Biochemist: The surface this antibody Fv covers is a patch of helices and adjoining loops on a winged helix-turn-helix transcriptional regulator from Thiothrix.

The target is: MHHDQNYDLTMDEASLQEKDIEAACRSLKAIAHPLRLKILCVLGKHEMSVQEIVDYVGTSQSNVSQHLTIMREKGLLHSRKDSNRVFYRISENRASLLHACSSFR

The starting antibody is: VH: QVQLQESGPGLVKPSETLSLTCTVSGSSISKYGFHWVRQPPGKGLEGLGVIIFDGSTYYNSALMSRVTISKDNSKSQVSLKMSSLTAADTAVYYCAREDVDIDETVWGQGTTVTVSS VL: DIQMTQSPSSLSASLGDRVTISCSASQGISFELNWYQQKPDGTVKLLIYYASNLQSGVPSRFSGSGSGTDYTLTISSLQPEDIATYYCQQLYSDPLTFGGGTKLEIK

Folding the sequences together gives this model.
Amino acid sequence: MHHDQNYDLTMDEASLQEKDIEAACRSLKAIAHPLRLKILCVLGKHEMSVQEIVDYVGTSQSNVSQHLTIMREKGLLHSRKDSNRVFYRISENRASLLHACSSFR
Amino acid sequence: QVQLQESGPGLVKPSETLSLTCTVSGSSISKYGFHWVRQPPGKGLEGLGVIIFDGSTYYNSALMSRVTISKDNSKSQVSLKMSSLTAADTAVYYCAREDVDIDETVWGQGTTVTVSS
Amino acid sequence: DIQMTQSPSSLSASLGDRVTISCSASQGISFELNWYQQKPDGTVKLLIYYASNLQSGVPSRFSGSGSGTDYTLTISSLQPEDIATYYCQQLYSDPLTFGGGTKLEIK
């Protein structure tokens, strides 16, 4: 009979790699910008076109486009092109960053 | 250390086209936005437009029929062309590089353009 | 286009004074405002981005504040090297527009 032990959390903590910590640090630094955090929180779990992001964030299209490119290059976002429009979504392995959005309340 | 240097003719005649070049040293230009800004004598700064990473341009609405901004990544150059010049276009012209990743902006020293008969 | 109005257009103050420069936008700009310093020789540098963030290398006596349509640049203790003209710029909507400038002199 299994005794209910909570050792799995301890095993996960002990198995952390320095490369994983460094990658997490890079992701946090990448969203430590007011407009990039706004974009992250507006996107949430949705996929949005550049124009939709501009409308919700409320900044210039030139500014949004530059931040989106940076966020994609840093691995925070994926994009897909559909005809003459580009759509963005948060990378699935970065969804935990959305917890920062709830801390504004 | 990144430096921006504007160059072009100092004196041009009315109705002609102004061509200015911003040469960037110390870095490539492919991952930055570039602004052209002018300042008429005794007056304030006026933005002319911006060119961003993918070559998209966003112009001052009052000037957009006369202004073209372009870039050549291989030469690390950003160019401004302005047609149909008048005396009101006399100004110091600046280019500025915007690094939105780290919120840094670097300005060139400016170049004086005089539009006179 | 968003119109940016700076006040005062010129200002004379003594060394050590607290100096405040105002910038007002024709509509809300959600903190998307930069402050620039233009020295008398024409050189321009960024002081403050996103309304309140101090650019690297800028002295801590400079600060920015504000929200909505109204923004302020403050110099807590005026120094001789602060003689310049100061410009705000909104980055909320294309085209990106500047205020008219505030010329600061030391009396």

How do they meet?

Structural biologist: The heavy chain mainly covers target Q66, T69 and I70 and reaches R36, while the light chain meets the target's G58–S60 loop. Numbering is sequential along each chain, and residues without a chain label are the target's. All structures and binding outcomes here are computed, with no experiment behind them.

Biochemist: Light-chain Y92 touches G58 and S60, and light-chain D94 hydrogen-bonds to the Q61 backbone. Is light-chain Y92F+D94L worth pursuing?

Structural biologist: No, it is predicted to bind worse. No reliable pose emerges, so losing the aspartate's bond is only a possible cause.

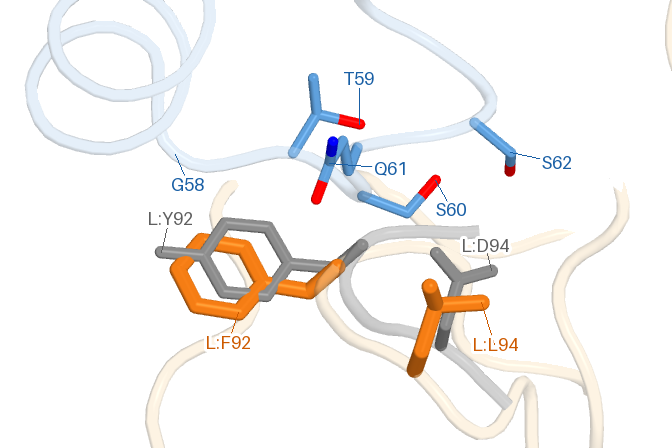
Light-chain Y92F+D94L beside target G58–S62, with old side chains gray, new ones orange and target residues blue. Dashes in these pictures mark polar contacts in a single prediction; the discussion ignores those that don't recur across predictions.

Biochemist: Heavy-chain G33 and V100 both contact Q66, light-chain S30 grazes K38, and light-chain Y50 rests on P34 and L35. How does heavy-chain G33F+V100Y with light-chain S30R+Y50P change binding?

Structural biologist: It severely erodes predicted binding and leaves the pose uncertain. Crowding near Q66 is plausible, but no mutation is isolated.

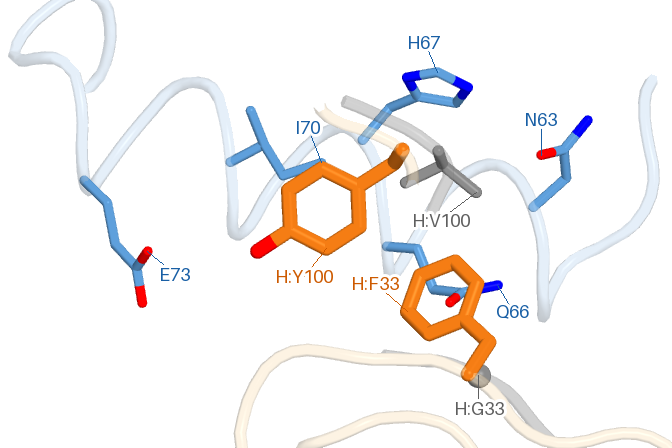
Heavy-chain V100Y+G33F, laid onto the earlier pose, near target Q66, H67 and I70.

Biochemist: Heavy-chain G33 bonds to Q66 through its backbone, and heavy-chain F53 covers Q66, T69 and I70. Is heavy-chain G33F+F53Y an improvement or a regression?

Structural biologist: A large predicted regression, again without a dependable pose. Perhaps the glycine's site has no room for a ring.

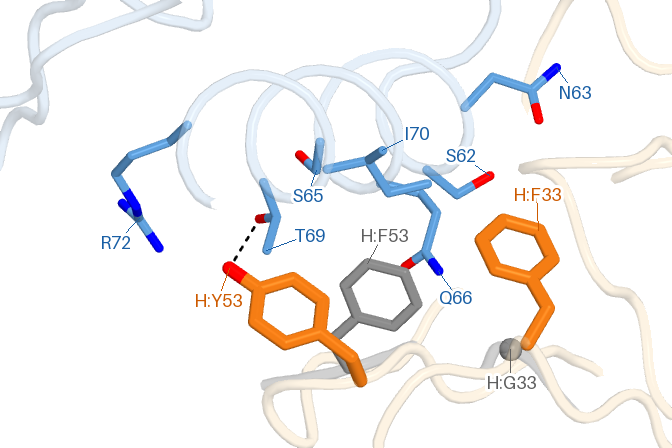
Heavy-chain G33F+F53Y near target Q66, T69 and I70.

Biochemist: Light-chain E32 bonds to T59 and N63. Heavy-chain Y32 and light-chain S93 only brush the target, and light-chain A51 stays clear. Is heavy-chain Y32N with light-chain E32G+A51I+S93N a downgrade?

Structural biologist: No, a lateral move in the predictions, so the start remains the working design. The glutamate's bonds vanish, possibly offset by new light-chain packing against target K38 and H33.

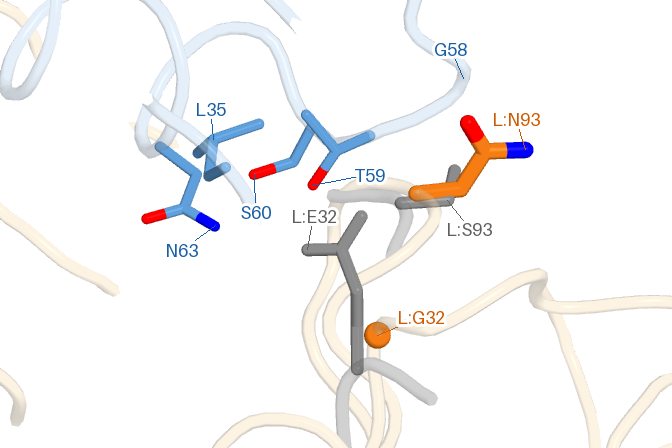
Light-chain E32G+S93N near target T59, S60 and N63.

Biochemist: Light-chain L91 skims T59, S60 and N63. Does light-chain L91H damage binding?

Structural biologist: It doesn't; predicted binding improves, and this becomes the working design. Histidine skims the same residues, light-chain Y50 gains contact with H33, and heavy-chain V100 loses R36 and I70. These contacts don't explain the gain.

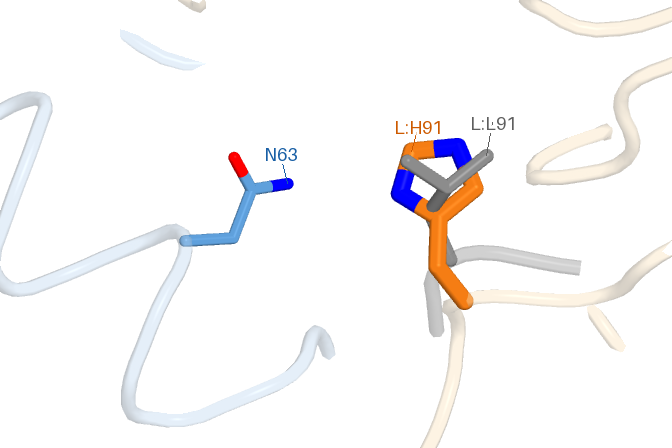
Light-chain L91H beside target N63.

Biochemist: Heavy-chain F53 spans Q66, T69 and I70. Does heavy-chain F53V leave binding intact?

Structural biologist: No, it impairs modelled binding. Valine touches only T69, and is probably too short to lie across neighboring turns of the helix.

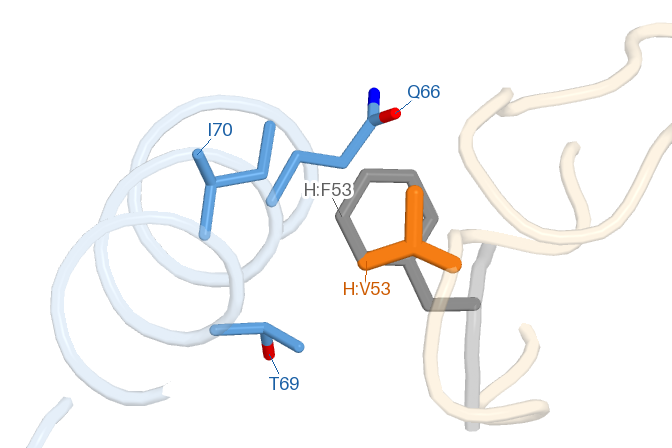
Heavy-chain F53V against target Q66, T69 and I70.

Biochemist: Heavy-chain Y58 lies against Q61 and S62, while light-chain L96 makes no lasting contact. Is heavy-chain Y58F with light-chain L96Y worth pursuing?

Structural biologist: Yes, it is predicted to bind better, and both carry forward. Phenylalanine preserves the packing, while the new tyrosine rests on S60 and hydrogen-bonds to S60 and S62. Its reach and hydroxyl likely suit these serines, though the pair isn't separated.

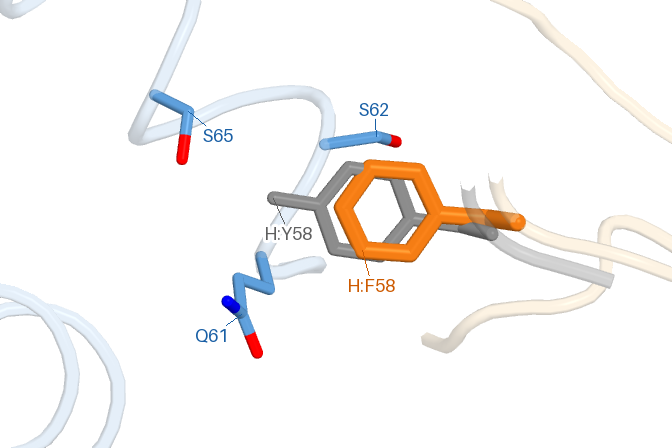
Heavy-chain Y58F beside target Q61, S62 and S65.

Biochemist: Heavy-chain F58 covers Q61 and S62, and light-chain D94 now bonds to both. How does heavy-chain F58L with light-chain D94L change binding?

Structural biologist: It sharply erodes computed binding. The heavy-chain leucine loses contact and the light-chain one merely grazes S62, apparently stripping this helix end of both packing and polar partners.

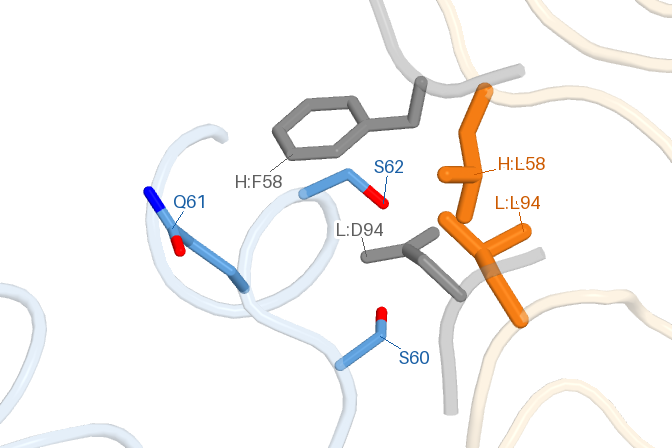
Light-chain D94L and heavy-chain F58L near target S60–S62.

Biochemist: Heavy-chain G33 and I52 contact Q66, and light-chain Y92 and Y96 bond to S60. Is heavy-chain G33Q+I52E with light-chain Y92R+Y96A an improvement or a regression?

Structural biologist: A large predicted regression. Glutamate bonds to Q66 and arginine to G58, but arginine also nears positively charged K38, and alanine reaches neither serine. Those costs, or burying the glutamate's charge, may outweigh the new bonds.

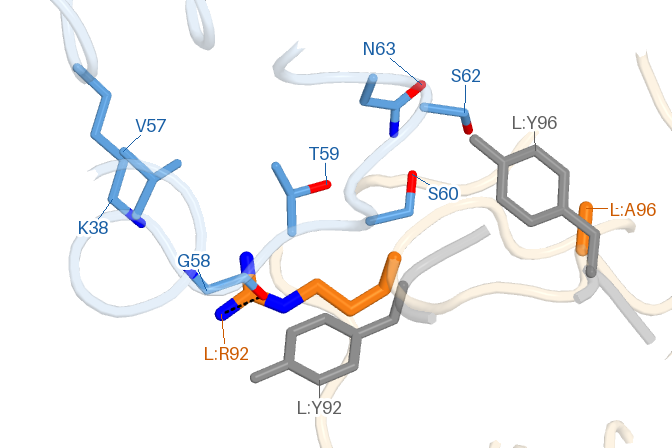
Light-chain Y92R+Y96A near target K38, G58, S60 and S62.

Biochemist: Heavy-chain F53 and F58 line the helix carrying Q66, light-chain E32 bonds to T59, and light-chain Y92 touches G58 and S60. Is heavy-chain F53L+F58Y with light-chain E32K+Y92L a downgrade?

Structural biologist: No, predicted binding is about level, and nothing is adopted. Both heavy-chain replacements keep their packing, and lysine loses the T59 bond. Light-chain L92 retains the S60 bond, presumably because it joins two backbones.

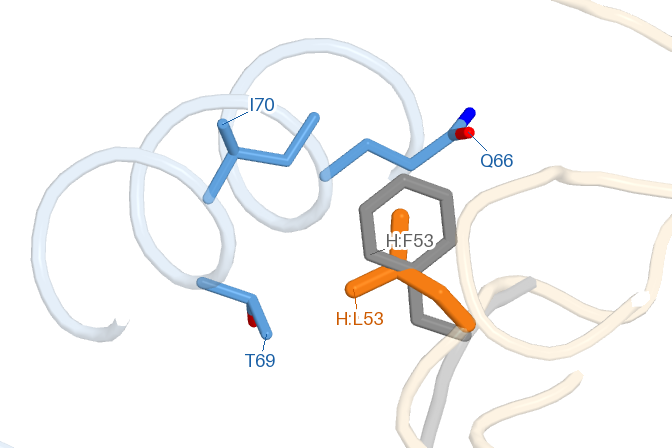
Heavy-chain F53L against target Q66, T69 and I70.

Biochemist: Light-chain D94 bonds to the Q61 and S62 backbones and the S62 side chain. Does light-chain D94E damage binding?

Structural biologist: It doesn't; modelled binding is stable, and the working design keeps aspartate. Glutamate makes the same bonds and adds S60 packing, suggesting that either length can position the carboxylate.

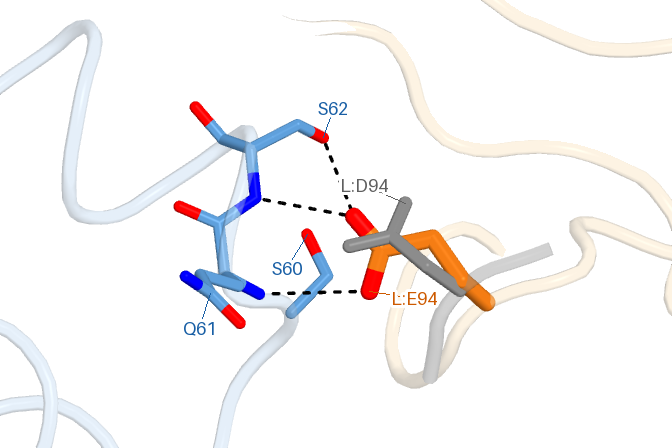
Light-chain D94E beside target S60–S62.

Biochemist: Light-chain E32 bonds to T59, and light-chain Q55 has no regular target partner. Does light-chain E32N+Q55A leave binding intact?

Structural biologist: Yes, and it is predicted to improve it, so both are kept. Asparagine holds T59 and adds a bond to the G58 backbone, while bonds to H67, N63 and T59 appear elsewhere. An amide can donate hydrogen bonds, which may suit this loop, though its share of the gain is unknown.

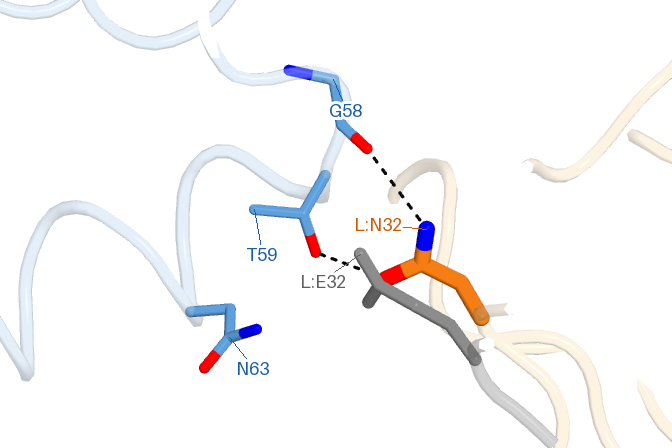
Light-chain E32N near target G58, T59 and N63.

Biochemist: Heavy-chain K31 pairs with E73, heavy-chain I52 presses against S62 and Q66, light-chain S93 brushes S60, and light-chain Y96 bonds to S60 and S62. Is heavy-chain K31R+I52N with light-chain S93K+Y96L worth pursuing?

Structural biologist: No, it is expected to bind far worse. The salt bridge survives and asparagine bonds to Q66, but leucine loses both serines. The missing tyrosine and the polar replacement for isoleucine are both suspects.

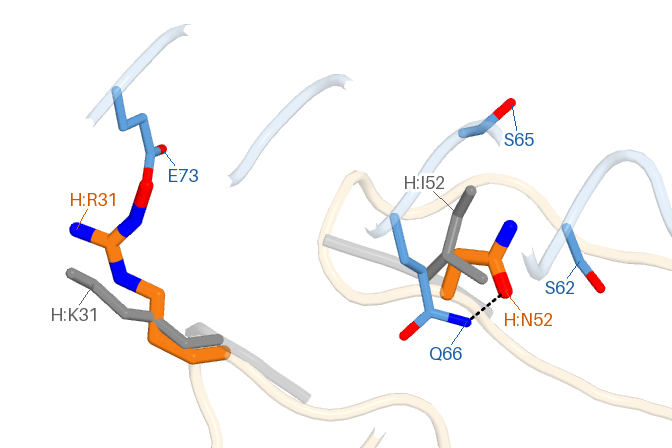
Heavy-chain K31R+I52N near target S62, Q66 and E73.

Biochemist: Heavy-chain Y32 grazes Q66, heavy-chain F53 covers it, and light-chain Y92 and D94 hold the G58–S62 stretch. How does heavy-chain Y32L+F53S with light-chain Y92H+D94G change binding?

Structural biologist: It greatly erodes predicted binding. No trustworthy pose results, but serine and glycine plausibly give up helix packing and hydrogen bonds together.

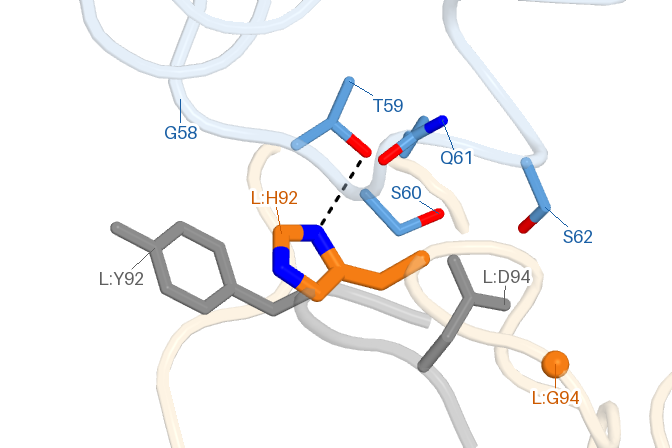
Light-chain Y92H+D94G beside target G58–S62.

Biochemist: Heavy-chain G33 bonds to Q66, and heavy-chain F58 rests on Q61 and S62. Is heavy-chain G33R+F58E an improvement or a regression?

Structural biologist: A large computed regression, with the pose unresolved. Arginine may crowd the glycine's site, while glutamate offers no flat packing face.

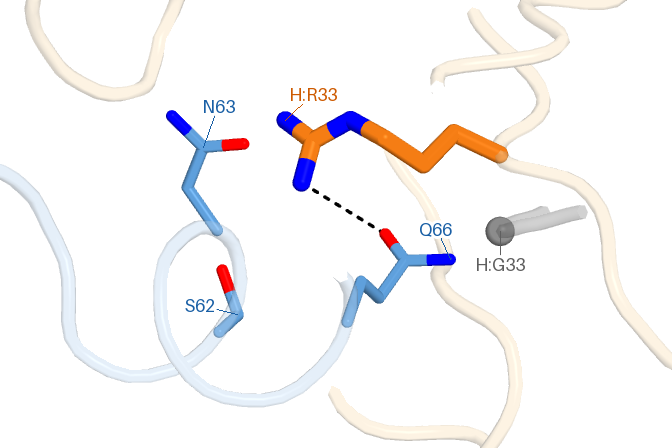
Heavy-chain G33R near target S62, N63 and Q66.

Biochemist: Heavy-chain I52 touches S62 and Q66, heavy-chain D101 forms a salt bridge with R36, light-chain S30 skims G58, and light-chain D94 bonds to Q61 and S62. Is heavy-chain I52P+D101N with light-chain S30N+D94N a downgrade?

Structural biologist: Yes, a predicted downgrade. Proline keeps the packing, light-chain N94 keeps its bonds and light-chain N30 bonds to G58. However, the salt bridge becomes a neutral hydrogen bond and backbone bonds disappear elsewhere, either of which could matter.

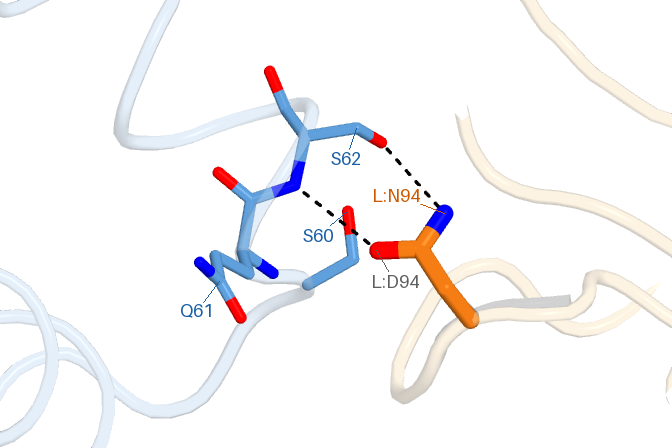
Light-chain D94N beside target S60–S62.

Biochemist: Heavy-chain F58 still covers Q61 and S62. Does heavy-chain F58L alone damage binding?

Structural biologist: It does; modelled binding suffers. Leucine keeps S62 but loses Q61, suggesting that covering both takes a broad ring.

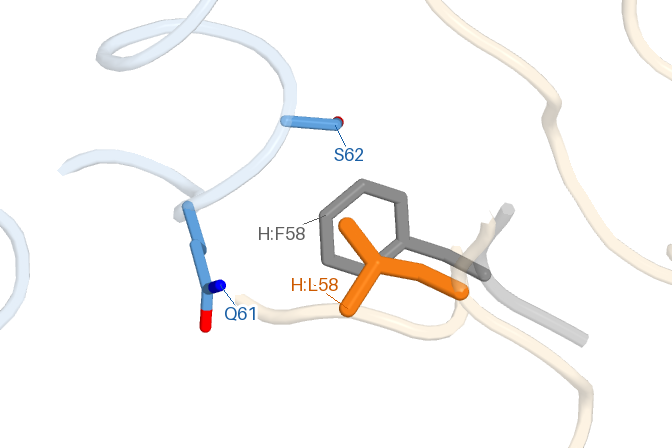
Heavy-chain F58L beside target Q61 and S62.

Biochemist: Heavy-chain F53 spans Q66, T69 and I70. Light-chain F31 lacks a steady partner, light-chain H91 bonds to T59, and light-chain Y92 touches G58 and S60. Does heavy-chain F53M with light-chain F31G+H91F+Y92R leave binding intact?

Structural biologist: Yes, and predicted binding improves, making this the working design. Methionine spans the same patch, the light-chain F91 backbone bonds to T59 and S60, and arginine adds a bond to the G58 backbone. A closer fit along the loop may help, but no single mutation can take the credit.

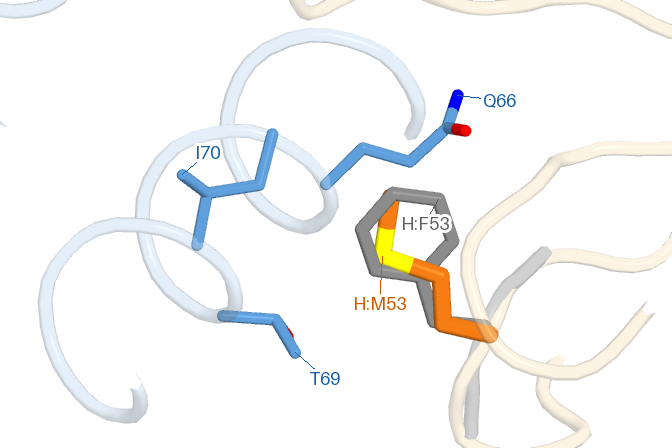
Heavy-chain F53M against target Q66, T69 and I70.

Biochemist: Which design is best overall?

Structural biologist: That one, which has a confidently modelled interface and is predicted to bind far better than the start. It carries heavy-chain F53M+Y58F and light-chain F31G+E32N+Q55A+L91F+Y92R+L96Y.

Its sequence is: VH: QVQLQESGPGLVKPSETLSLTCTVSGSSISKYGFHWVRQPPGKGLEGLGVIIMDGSTFYNSALMSRVTISKDNSKSQVSLKMSSLTAADTAVYYCAREDVDIDETVWGQGTTVTVSS VL: DIQMTQSPSSLSASLGDRVTISCSASQGISGNLNWYQQKPDGTVKLLIYYASNLASGVPSRFSGSGSGTDYTLTISSLQPEDIATYYCQQFRSDPYTFGGGTKLEIK

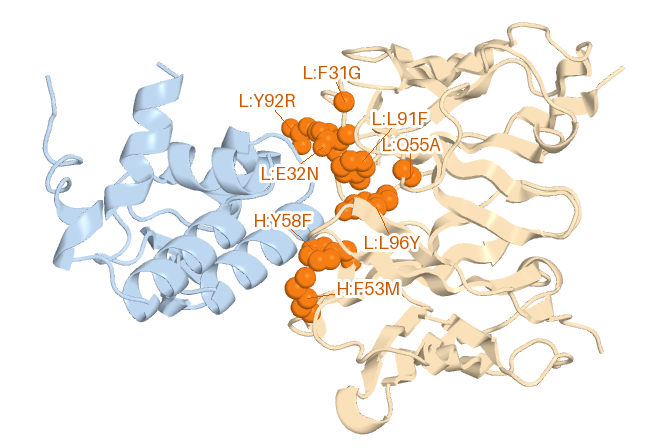
The whole final complex, with the target pale blue, the antibody pale orange and side chains that differ from the start as orange spheres.

Biochemist: So what does this target want from a binder?

Structural biologist: The predictions favor hydrogen-bond partners along target G58–S62: asparagine at light-chain 32, a carboxylate at light-chain 94 and tyrosine at light-chain 96. Light-chain 91 and 92 bond largely through their backbones and accept varied side chains.

Along the adjoining helix, they favor an aromatic ring at heavy-chain 58 and a hydrophobic side chain at heavy-chain 53 long enough to span Q66, T69 and I70. They also favor keeping heavy-chain G33 and I52 against Q66, and heavy-chain D101 opposite R36, though that evidence comes only from combined mutations.

They disfavor valine at heavy-chain 53 and leucine at heavy-chain 58. Less directly, they argue against bulk at heavy-chain 33, polar residues at heavy-chain 52, and removing the hydrogen-bonding groups at light-chain 94 and 96.